# Reading an Interface: A Nanobody Against a *Legionella* HIT-Family Hydrolase

## The target and its site

The target is a diadenosine tetraphosphate (Ap4A) hydrolase-like protein of the HIT family, from *Legionella*. The sequence shown may be one domain of it.

Target sequence: MSFIVDPRIVSTCIELGDWSLSRVFLKNNADYPWLILVPRVDNIQDLDQLPQELQHTLMDEISRLSTLVRDYFTPDKINVATLGNIVSQLHVHVVARFTNDRLWPHGIWQDVQPSPSREENTRQTLVEELRIRINSFIVPENQV

The site combines greasy and charged surface. Helices supply Y72, F73, T125, L126 and E129, and a strand supplies D76. Loops add N29 to P33, T74, P75, F98, N100, D101, R102 and R118.

The binder is a nanobody, numbered sequentially along its chain.

Starting binder sequence: EVQLVESGGGLVQAGGSLRLSCVASGITISGRRLAWYRQPPGNERDWVATITQVWTMYADSVKGRFTVSRDNAKNTLYLQMNSLEPEDTATYYCWDAKDKIWGQGTLVTVSS

Co-folded model of the target and the binder:
Amino acid sequence: MSFIVDPRIVSTCIELGDWSLSRVFLKNNADYPWLILVPRVDNIQDLDQLPQELQHTLMDEISRLSTLVRDYFTPDKINVATLGNIVSQLHVHVVARFTNDRLWPHGIWQDVQPSPSREENTRQTLVEELRIRINSFIVPENQV
Amino acid sequence: EVQLVESGGGLVQAGGSLRLSCVASGITISGRRLAWYRQPPGNERDWVATITQVWTMYADSVKGRFTVSRDNAKNTLYLQMNSLEPEDTATYYCWDAKDKIWGQGTLVTVSS
């Protein structure tokens, strides 16, 4: 009945809101603007296991999130990946990357170092602003 | 004509603090990715800090000591430098990522 997000995602991330398919999270990591989509479908580990229509919906949400991340963080690059070797529940990483970030030009997926904390007020402002953008996003209708 | 003008440099003893300013004209800094770089005497320009609308990043050598910030009403970027060390001696530049414009720089000298 209810969809349950893996506790390891819940414990390391801040929930931002729900889109039609996915729950959107901000990973608690001060080194990278790191967002995660968790499609709300039970017992799915990999992309091919989603019904085809939901695969298309997920891709639309990845694209929407990537646009939001580009506009908000103004990165040099956006990295998108699904791995699942530790947390097997299907989730998609969408990460803003900068040429000066710590692991550039390499992927960040193997970085297990503890993230340094940001100031509490700065983190709260970020979360509030992202929640507004995530929950205010409306697909534009055809317009004249 | 985008212009970036740094100020606030000077001579300071080790352990001291300075606050640098970078005033922008010809653009509105809101929503822009801006950065501080520094060039030690006889060396190449090194990245110090970056600020976007809400995201900040720092070089490892300055983490915990330097804070980048902005005041959109004054169209000004700041760098608060605390616990200064002689290795921080450099000319400091602000930089705008969109138009790739550098300021003229402000000299910071940290005496031992």

In the starting model, binder R33 (CDR1) forms a salt bridge with target D76, hydrogen-bonds to the backbone of T74 and packs against F98. In CDR2, T52 lies on F73 and F98, V54 on Y72 and F73, and M57 on F98, N100 and D101. W55 covers A30, Y32, P33, F73 and L126. From the framework, W47 touches N100 and K63 pairs with D31.

Every structure and outcome here is calculated; none has been measured. Each round is compared with the baseline, the best design so far.

## CDR2's first positions and CDR3

What is the net effect on binding when the baseline is altered to give T50S+T52D?

A large net loss in binding is predicted. Binder T50 hardly meets target N100, while T52 rests on F73 and F98. With both mutations the model finds no dependable placement, so the new contacts cannot be read. Putting a charged aspartate where T52 faced two aromatic rings is a plausible cause, though the pair is not separated. The baseline stays.

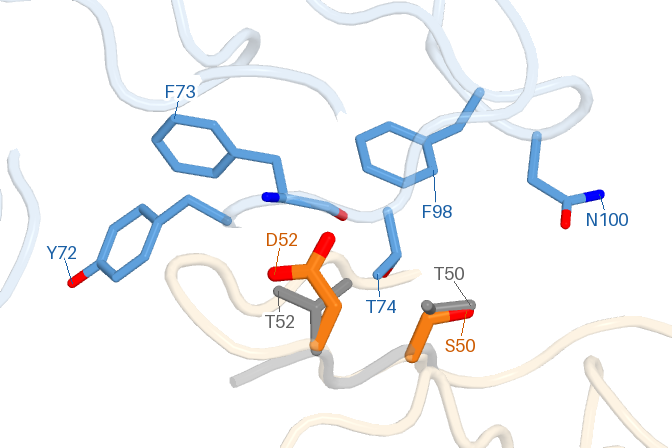
Close-up of T50S+T52D laid onto the earlier design's pose, with target Y72, F73, T74, F98 and N100; old side chains are gray, new ones orange and target residues blue. In every panel, a dashed line is a polar contact in that particular model; some don't hold up in repeat predictions, and the text doesn't count them.

Would you expect K98E to destabilise the binder–target complex?

Yes, strongly, according to the prediction. Yet K98, in CDR3, has no steady contact with the target beforehand, and the variant's placement is too uncertain to interpret. The mutation reverses a charge, which may matter, but the contacts do not explain the loss. The baseline is unchanged.

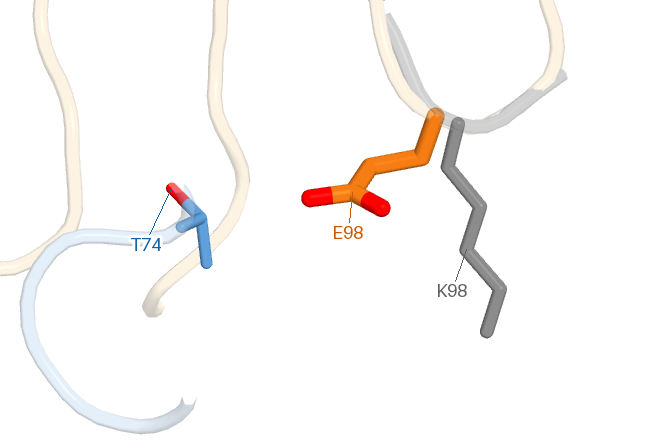
Close-up of K98E laid onto the earlier design's pose, with target T74.

Were the binder to carry T52I, how would it fare against the target relative to the baseline?

Much better, by prediction. I52 touches the same target residues as T52 did, F73 and F98. Nearby, V54 gains T125 and leaves Y72, while M57 leaves N100. Isoleucine is larger and less polar than threonine, which probably suits the two aromatic rings. T52I is carried forward as the new baseline.

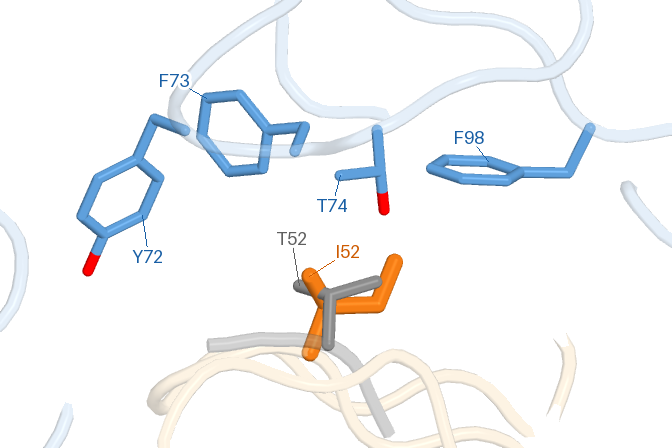
Close-up of T52I, with target Y72, F73, T74 and F98.

## CDR1 beside the middle of CDR2

Verdict on R33Q+V54I?

Detrimental, with a large predicted loss. In the baseline, R33 pairs with target D76 and packs on F98, while V54 sits on T125 and L126. The altered binder has no trustworthy modelled position. Glutamine is neutral and cannot replace arginine's salt bridge, a likely contributor, but V54I changes at the same time. Neither mutation is kept.

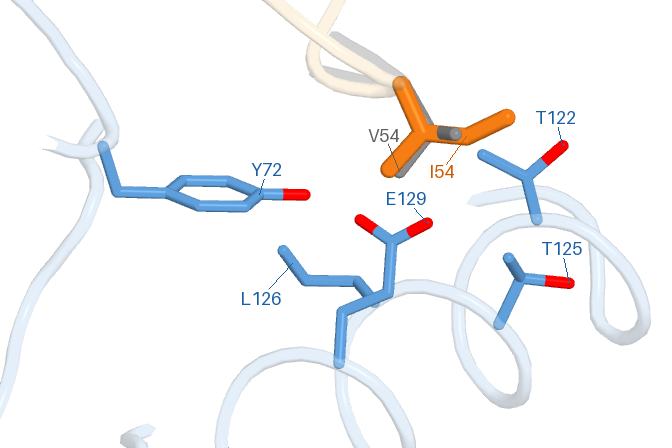
Close-up of V54I, with target Y72, T122, T125, L126 and E129.

What is the net effect on binding when the baseline is altered to give R33Y+I52L?

Another large net loss is predicted. R33 again starts with its salt bridge to D76 and its packing on F98; I52 starts on F73 and F98. Once more the model cannot place the variant reliably. Tyrosine brings an aromatic ring but no positive charge for D76, which may be costly. Leucine remains greasy, and its own effect cannot be isolated. The baseline still carries R33 and I52.

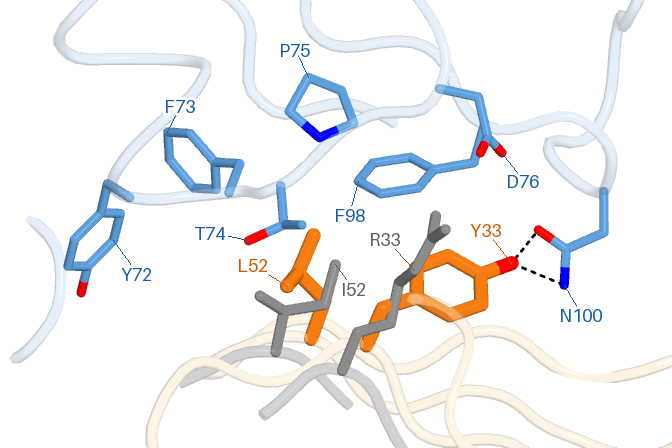
Close-up of R33Y+I52L, with target Y72, F73, T74, P75, D76, F98 and N100.

Would you expect I52V+Q53F to destabilise the binder–target complex?

Yes, the complex is predicted to be plainly weaker. V52 keeps F73 and F98, and F53 extends Q53's contact with Y72 to F73, T122 and L126. However, the binder shifts: V54 trades T125 and L126 for E119 and R123, and K63 loses its salt bridge with D31. R33 does gain a hydrogen bond to T74's backbone. Losing the K63 charge pair may outweigh the added packing. The baseline remains as it was.

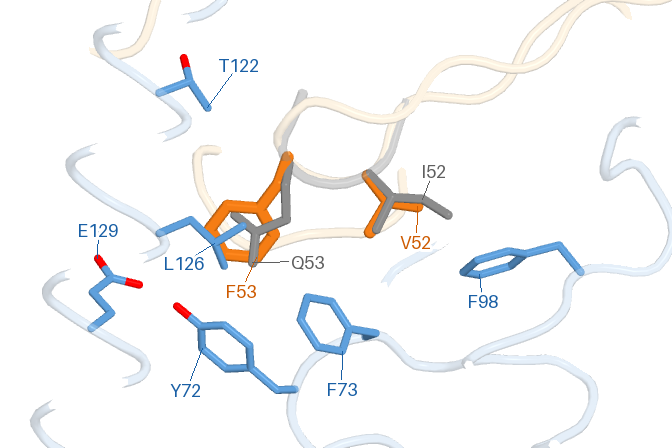
Close-up of I52V+Q53F, the old binder laid onto the new pose, with target Y72, F73, F98, T122, L126 and E129.

## CDR2 and CDR3 across the site

Were the binder to carry Q53N+A97K, how would it fare against the target relative to the baseline?

Better, by prediction. Q53 only packs on target Y72; N53 keeps that contact and adds a hydrogen bond to Y72's backbone. A97 has no steady contact, whereas K97 forms a salt bridge with D76. R33 also gains packing on T74 and a hydrogen bond to its backbone. A positive lysine suits acidic D76, though the gain cannot be divided between the mutations. Both join the baseline.

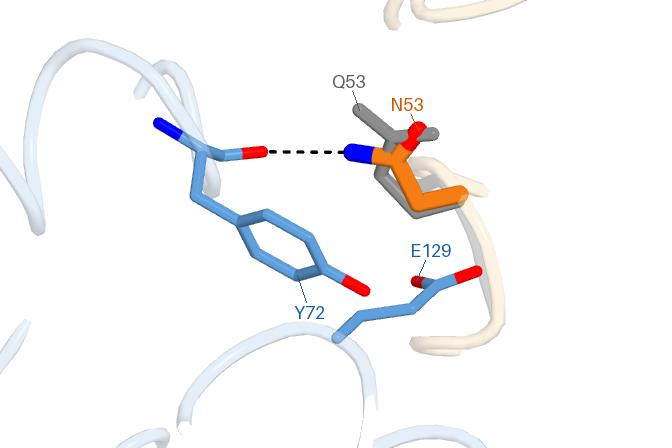
Close-up of Q53N, with target Y72 and E129.

Verdict on W55F+K98E?

Detrimental: binding is predicted to be worse. F55 keeps Y32, P33 and F73 and gains D31 and F98, but gives up the W55 contacts with A30, R118 and L126. T56 loses its backbone hydrogen bond to R118, and R33 its packing on T74; M57 gains N100. E98 touches nothing steadily, as K98 did. Phenylalanine's smaller ring may cover the site less well, but K98E clouds the comparison. The baseline keeps W55 and K98.

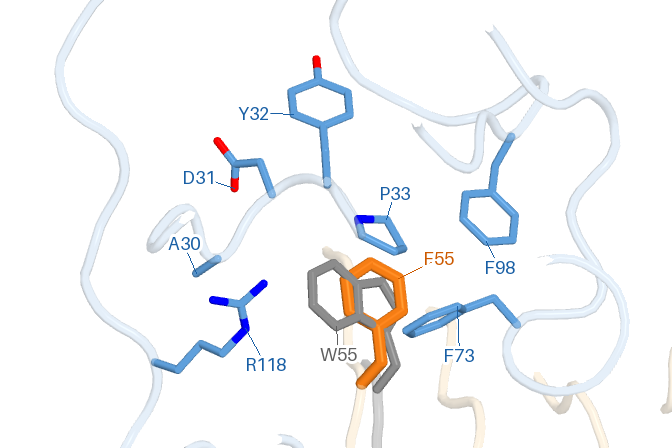
Close-up of W55F, with target A30, D31, Y32, P33, F73, F98 and R118.

What is the net effect on binding when the baseline is altered to give W55F+M57Y?

A large net loss in binding is predicted. F55 retains most of W55's surroundings but not R118. Y57 keeps F98 and D101, adds D31 and N100, and hydrogen-bonds to D31's backbone. Meanwhile the pose moves: N53 exchanges its bond to Y72's backbone for one to Y72 itself and no longer packs there, and R33 loses T74 packing. The contacts do not readily explain so large a drop. The baseline stands.

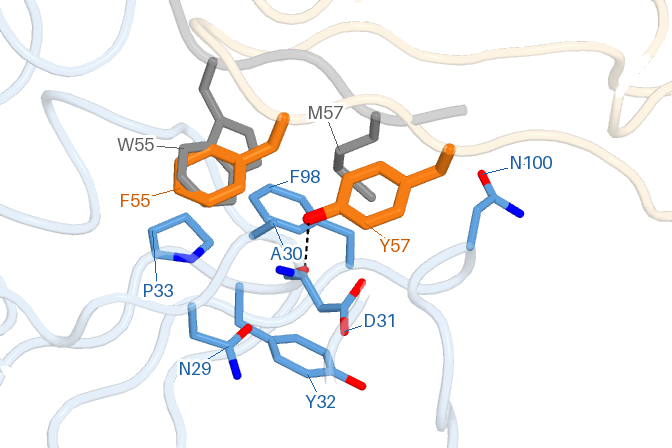
Close-up of W55F+M57Y, with target N29, A30, D31, Y32, P33, F98 and N100.

## The helix-facing part of CDR2

Would you expect I52V+V54H to destabilise the binder–target complex?

No, the complex is predicted to be more stable. V52 keeps F73 but releases F98. V54 packs on T122, T125 and L126; H54 keeps the last two, adds E129 and hydrogen-bonds to it, while its backbone bonds to Y72. T56 loses its backbone bond to R118. Polar histidine can engage E129 in a way valine cannot, a likely benefit, though the mutations arrive together. Both become part of the baseline.

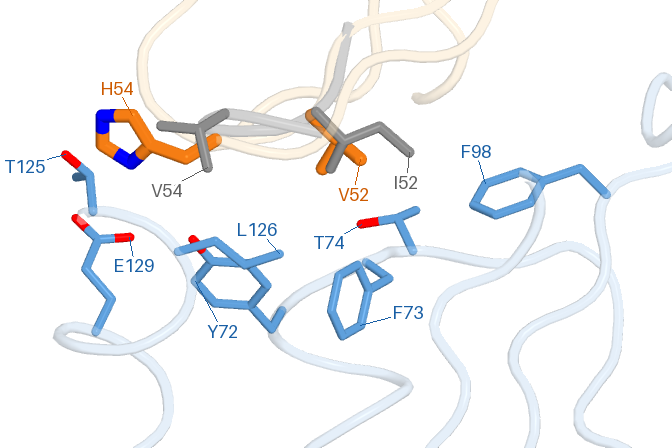
Close-up of I52V+V54H, with target Y72, F73, T74, F98, T125, L126 and E129.

Were the binder to carry H54F+M57N, how would it fare against the target relative to the baseline?

About the same, by prediction. F54 still packs on T125, L126 and E129 but loses both of H54's hydrogen bonds. M57's packing on F98 and D101 gives way to N57's faint contact with A30 and D31. W55 gains F98 while losing A30, D31 and L126. Phenylalanine's greasy ring may offset some lost polar contact, but the tie is not fully explained. The baseline keeps H54 and M57.

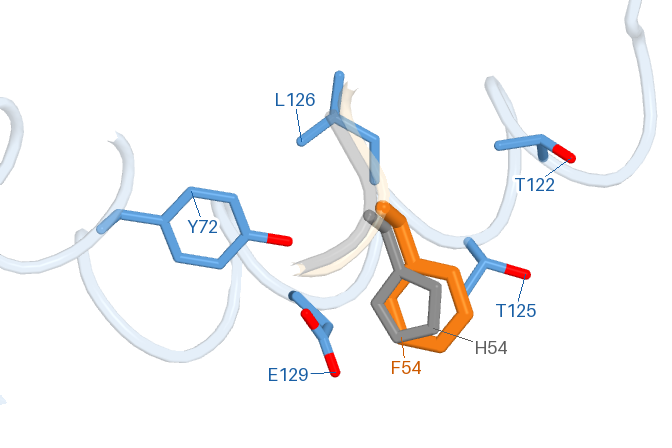
Close-up of H54F, with target Y72, T122, T125, L126 and E129.

## CDR2 revisited, from W55 to V52

Verdict on W55S?

Detrimental, with a large predicted loss. W55 spans A30, D31, Y32, P33, F73 and L126; S55 retains only F73. H54 also loses its backbone hydrogen bond to Y72, while Y37 gains one to N100. Serine is probably too small and polar to replace tryptophan's broad packing, and here no other mutation confuses the result. W55 stays in the baseline.

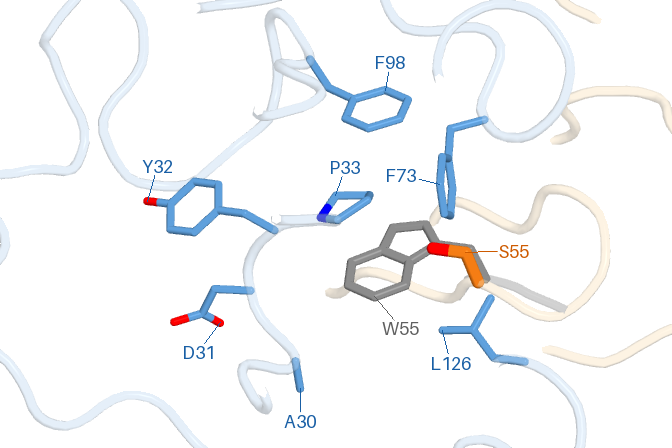
Close-up of W55S, with target A30, D31, Y32, P33, F73, F98 and L126.

What is the net effect on binding when the baseline is altered to give V52I?

A net loss in binding is predicted. V52 packs on F73; I52 does too and recovers F98. But the neighbouring H54 loses its backbone hydrogen bond to Y72. The bulkier side chain may fit less comfortably beside H54, so an extra greasy contact need not pay. V52 is retained.

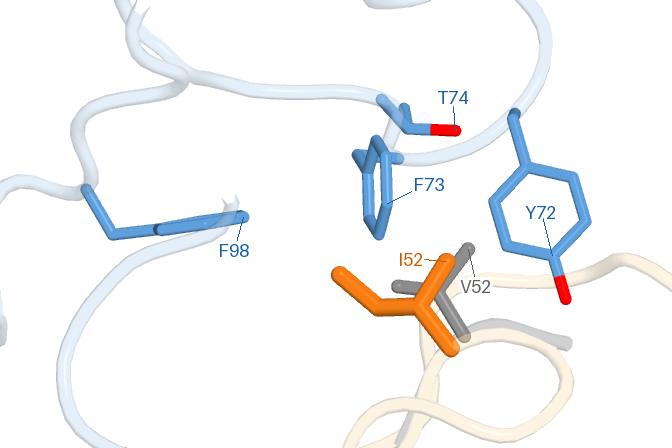
Close-up of V52I, with target Y72, F73, T74 and F98.

Would you expect N53G+H54F to destabilise the binder–target complex?

Yes, the predicted drop is large. N53's contacts with Y72 disappear, leaving G53 only lightly near T122 and L126. F54 moves to T122 and R123, losing H54's bonds to Y72 and E129. The pose shifts and K63 loses D31, despite new contacts from S30 to E129, V52 to F98 and M57 to N100. Glycine has no side chain to bond with Y72's backbone, a probable part of the cost. The baseline is untouched.

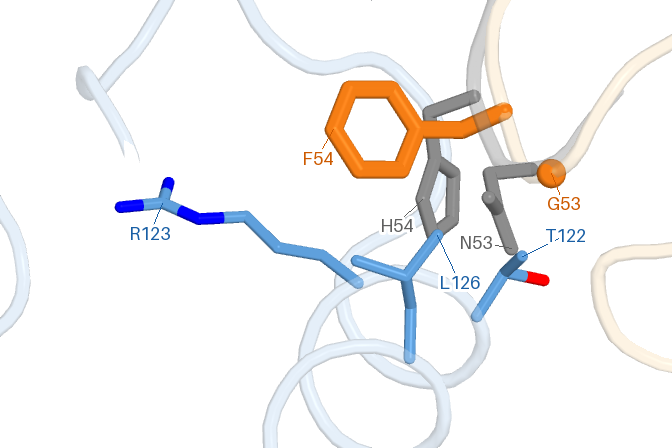
Close-up of N53G+H54F, the old binder laid onto the new pose, with target T122, R123 and L126.

## CDR1 and the polar side of CDR2

Were the binder to carry R33N+N53E, how would it fare against the target relative to the baseline?

Much worse, by prediction. N33 keeps the hydrogen bond to T74's backbone but loses R33's salt bridge with D76 and its packing on T74 and F98. E53 bonds to Y72 itself rather than its backbone, and packs on Y72 and L126. The pose shifts, costing H54 its backbone bond to Y72 and its packing on T125 and L126. New contacts from V52 to F98, W55 to A30's backbone and M57 to N100 do not compensate. Neutral asparagine cannot supply arginine's charge, a likely factor. The baseline keeps R33 and N53.

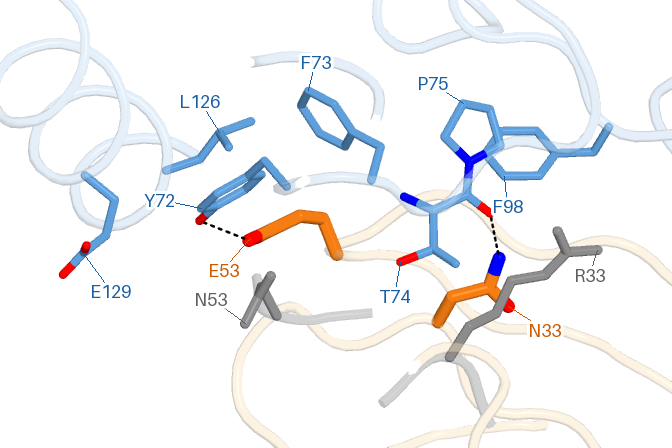
Close-up of R33N+N53E, with target Y72, F73, T74, P75, F98, L126 and E129.

Verdict on H54R+T56R?

Neutral: predicted binding is about the same. R54 preserves H54's backbone bond to Y72 and its packing on T125, L126 and E129, replacing the hydrogen bond to E129 with a salt bridge. R56 comes only loosely near A30 and T122, where T56 had no steady contact. Positive arginine plausibly suits acidic E129 about as well as histidine does. With no predicted gain, the baseline is kept.

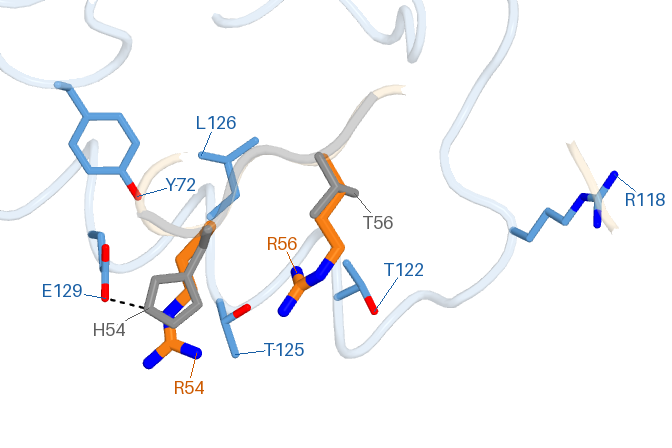
Close-up of H54R+T56R, with target Y72, R118, T122, T125, L126 and E129.

What is the net effect on binding when the baseline is altered to give N53T?

A net loss in binding is predicted. T53 still packs on Y72 but hydrogen-bonds to Y72 itself, not its backbone. H54 loses its own backbone bond to Y72 and its packing on L126. Threonine is polar but lacks asparagine's amide group, which may be why it does not substitute cleanly. N53 stays.

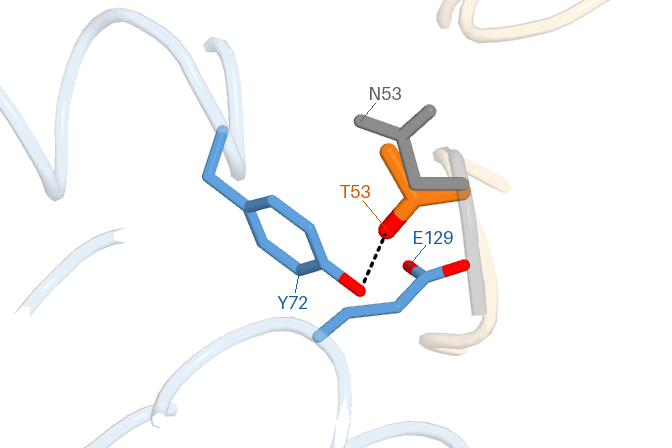
Close-up of N53T, with target Y72 and E129.

## What this target wants from a binder

The overall best is the baseline set by I52V+V54H. Relative to the start it carries T52V, Q53N, V54H and A97K, and its predicted binding is far better.

Final binder sequence: EVQLVESGGGLVQAGGSLRLSCVASGITISGRRLAWYRQPPGNERDWVATIVNHWTMYADSVKGRFTVSRDNAKNTLYLQMNSLEPEDTATYYCWDKKDKIWGQGTLVTVSS

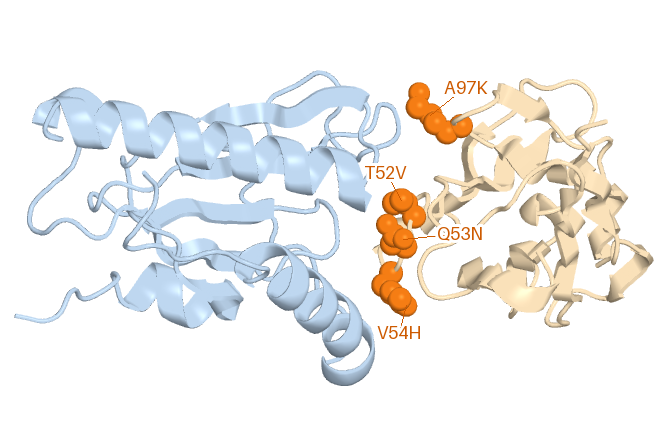
The whole final complex, with the target pale blue, the binder pale orange, and the side chains that differ from the start shown as orange spheres.

The predictions favor a broad aromatic anchor at binder position 55, where tryptophan covers the target's A30–P33 loop, F73 and L126. Serine alone costs heavily there; phenylalanine fares poorly too, but only alongside other mutations. Position 52 calls for a compact, greasy side chain against F73: isoleucine improves on threonine, and valine is preferred once H54 is present. Aspartate looks unsuitable, though it was tried only with T50S.

For the polar contacts, keep R33 facing D76 and T74. Each neutral replacement accompanies a large predicted loss, always with a second mutation. K97 adds another positive partner for D76, but its separate value is untested. N53 suits Y72's backbone; threonine alone is worse, while glycine and glutamate do badly in pairs. At position 54, histidine or arginine can meet E129 while packing on T125 and L126. Phenylalanine's result depends on its companion.

Preserve K63's pairing with D31 and M57's packing on F98 and D101, though neither position has been tested alone. Avoid K98E as well: alone it brings a large predicted loss that the contacts leave unexplained. Above all, judge a mutation by the whole interface, because added contacts can accompany weaker predicted binding.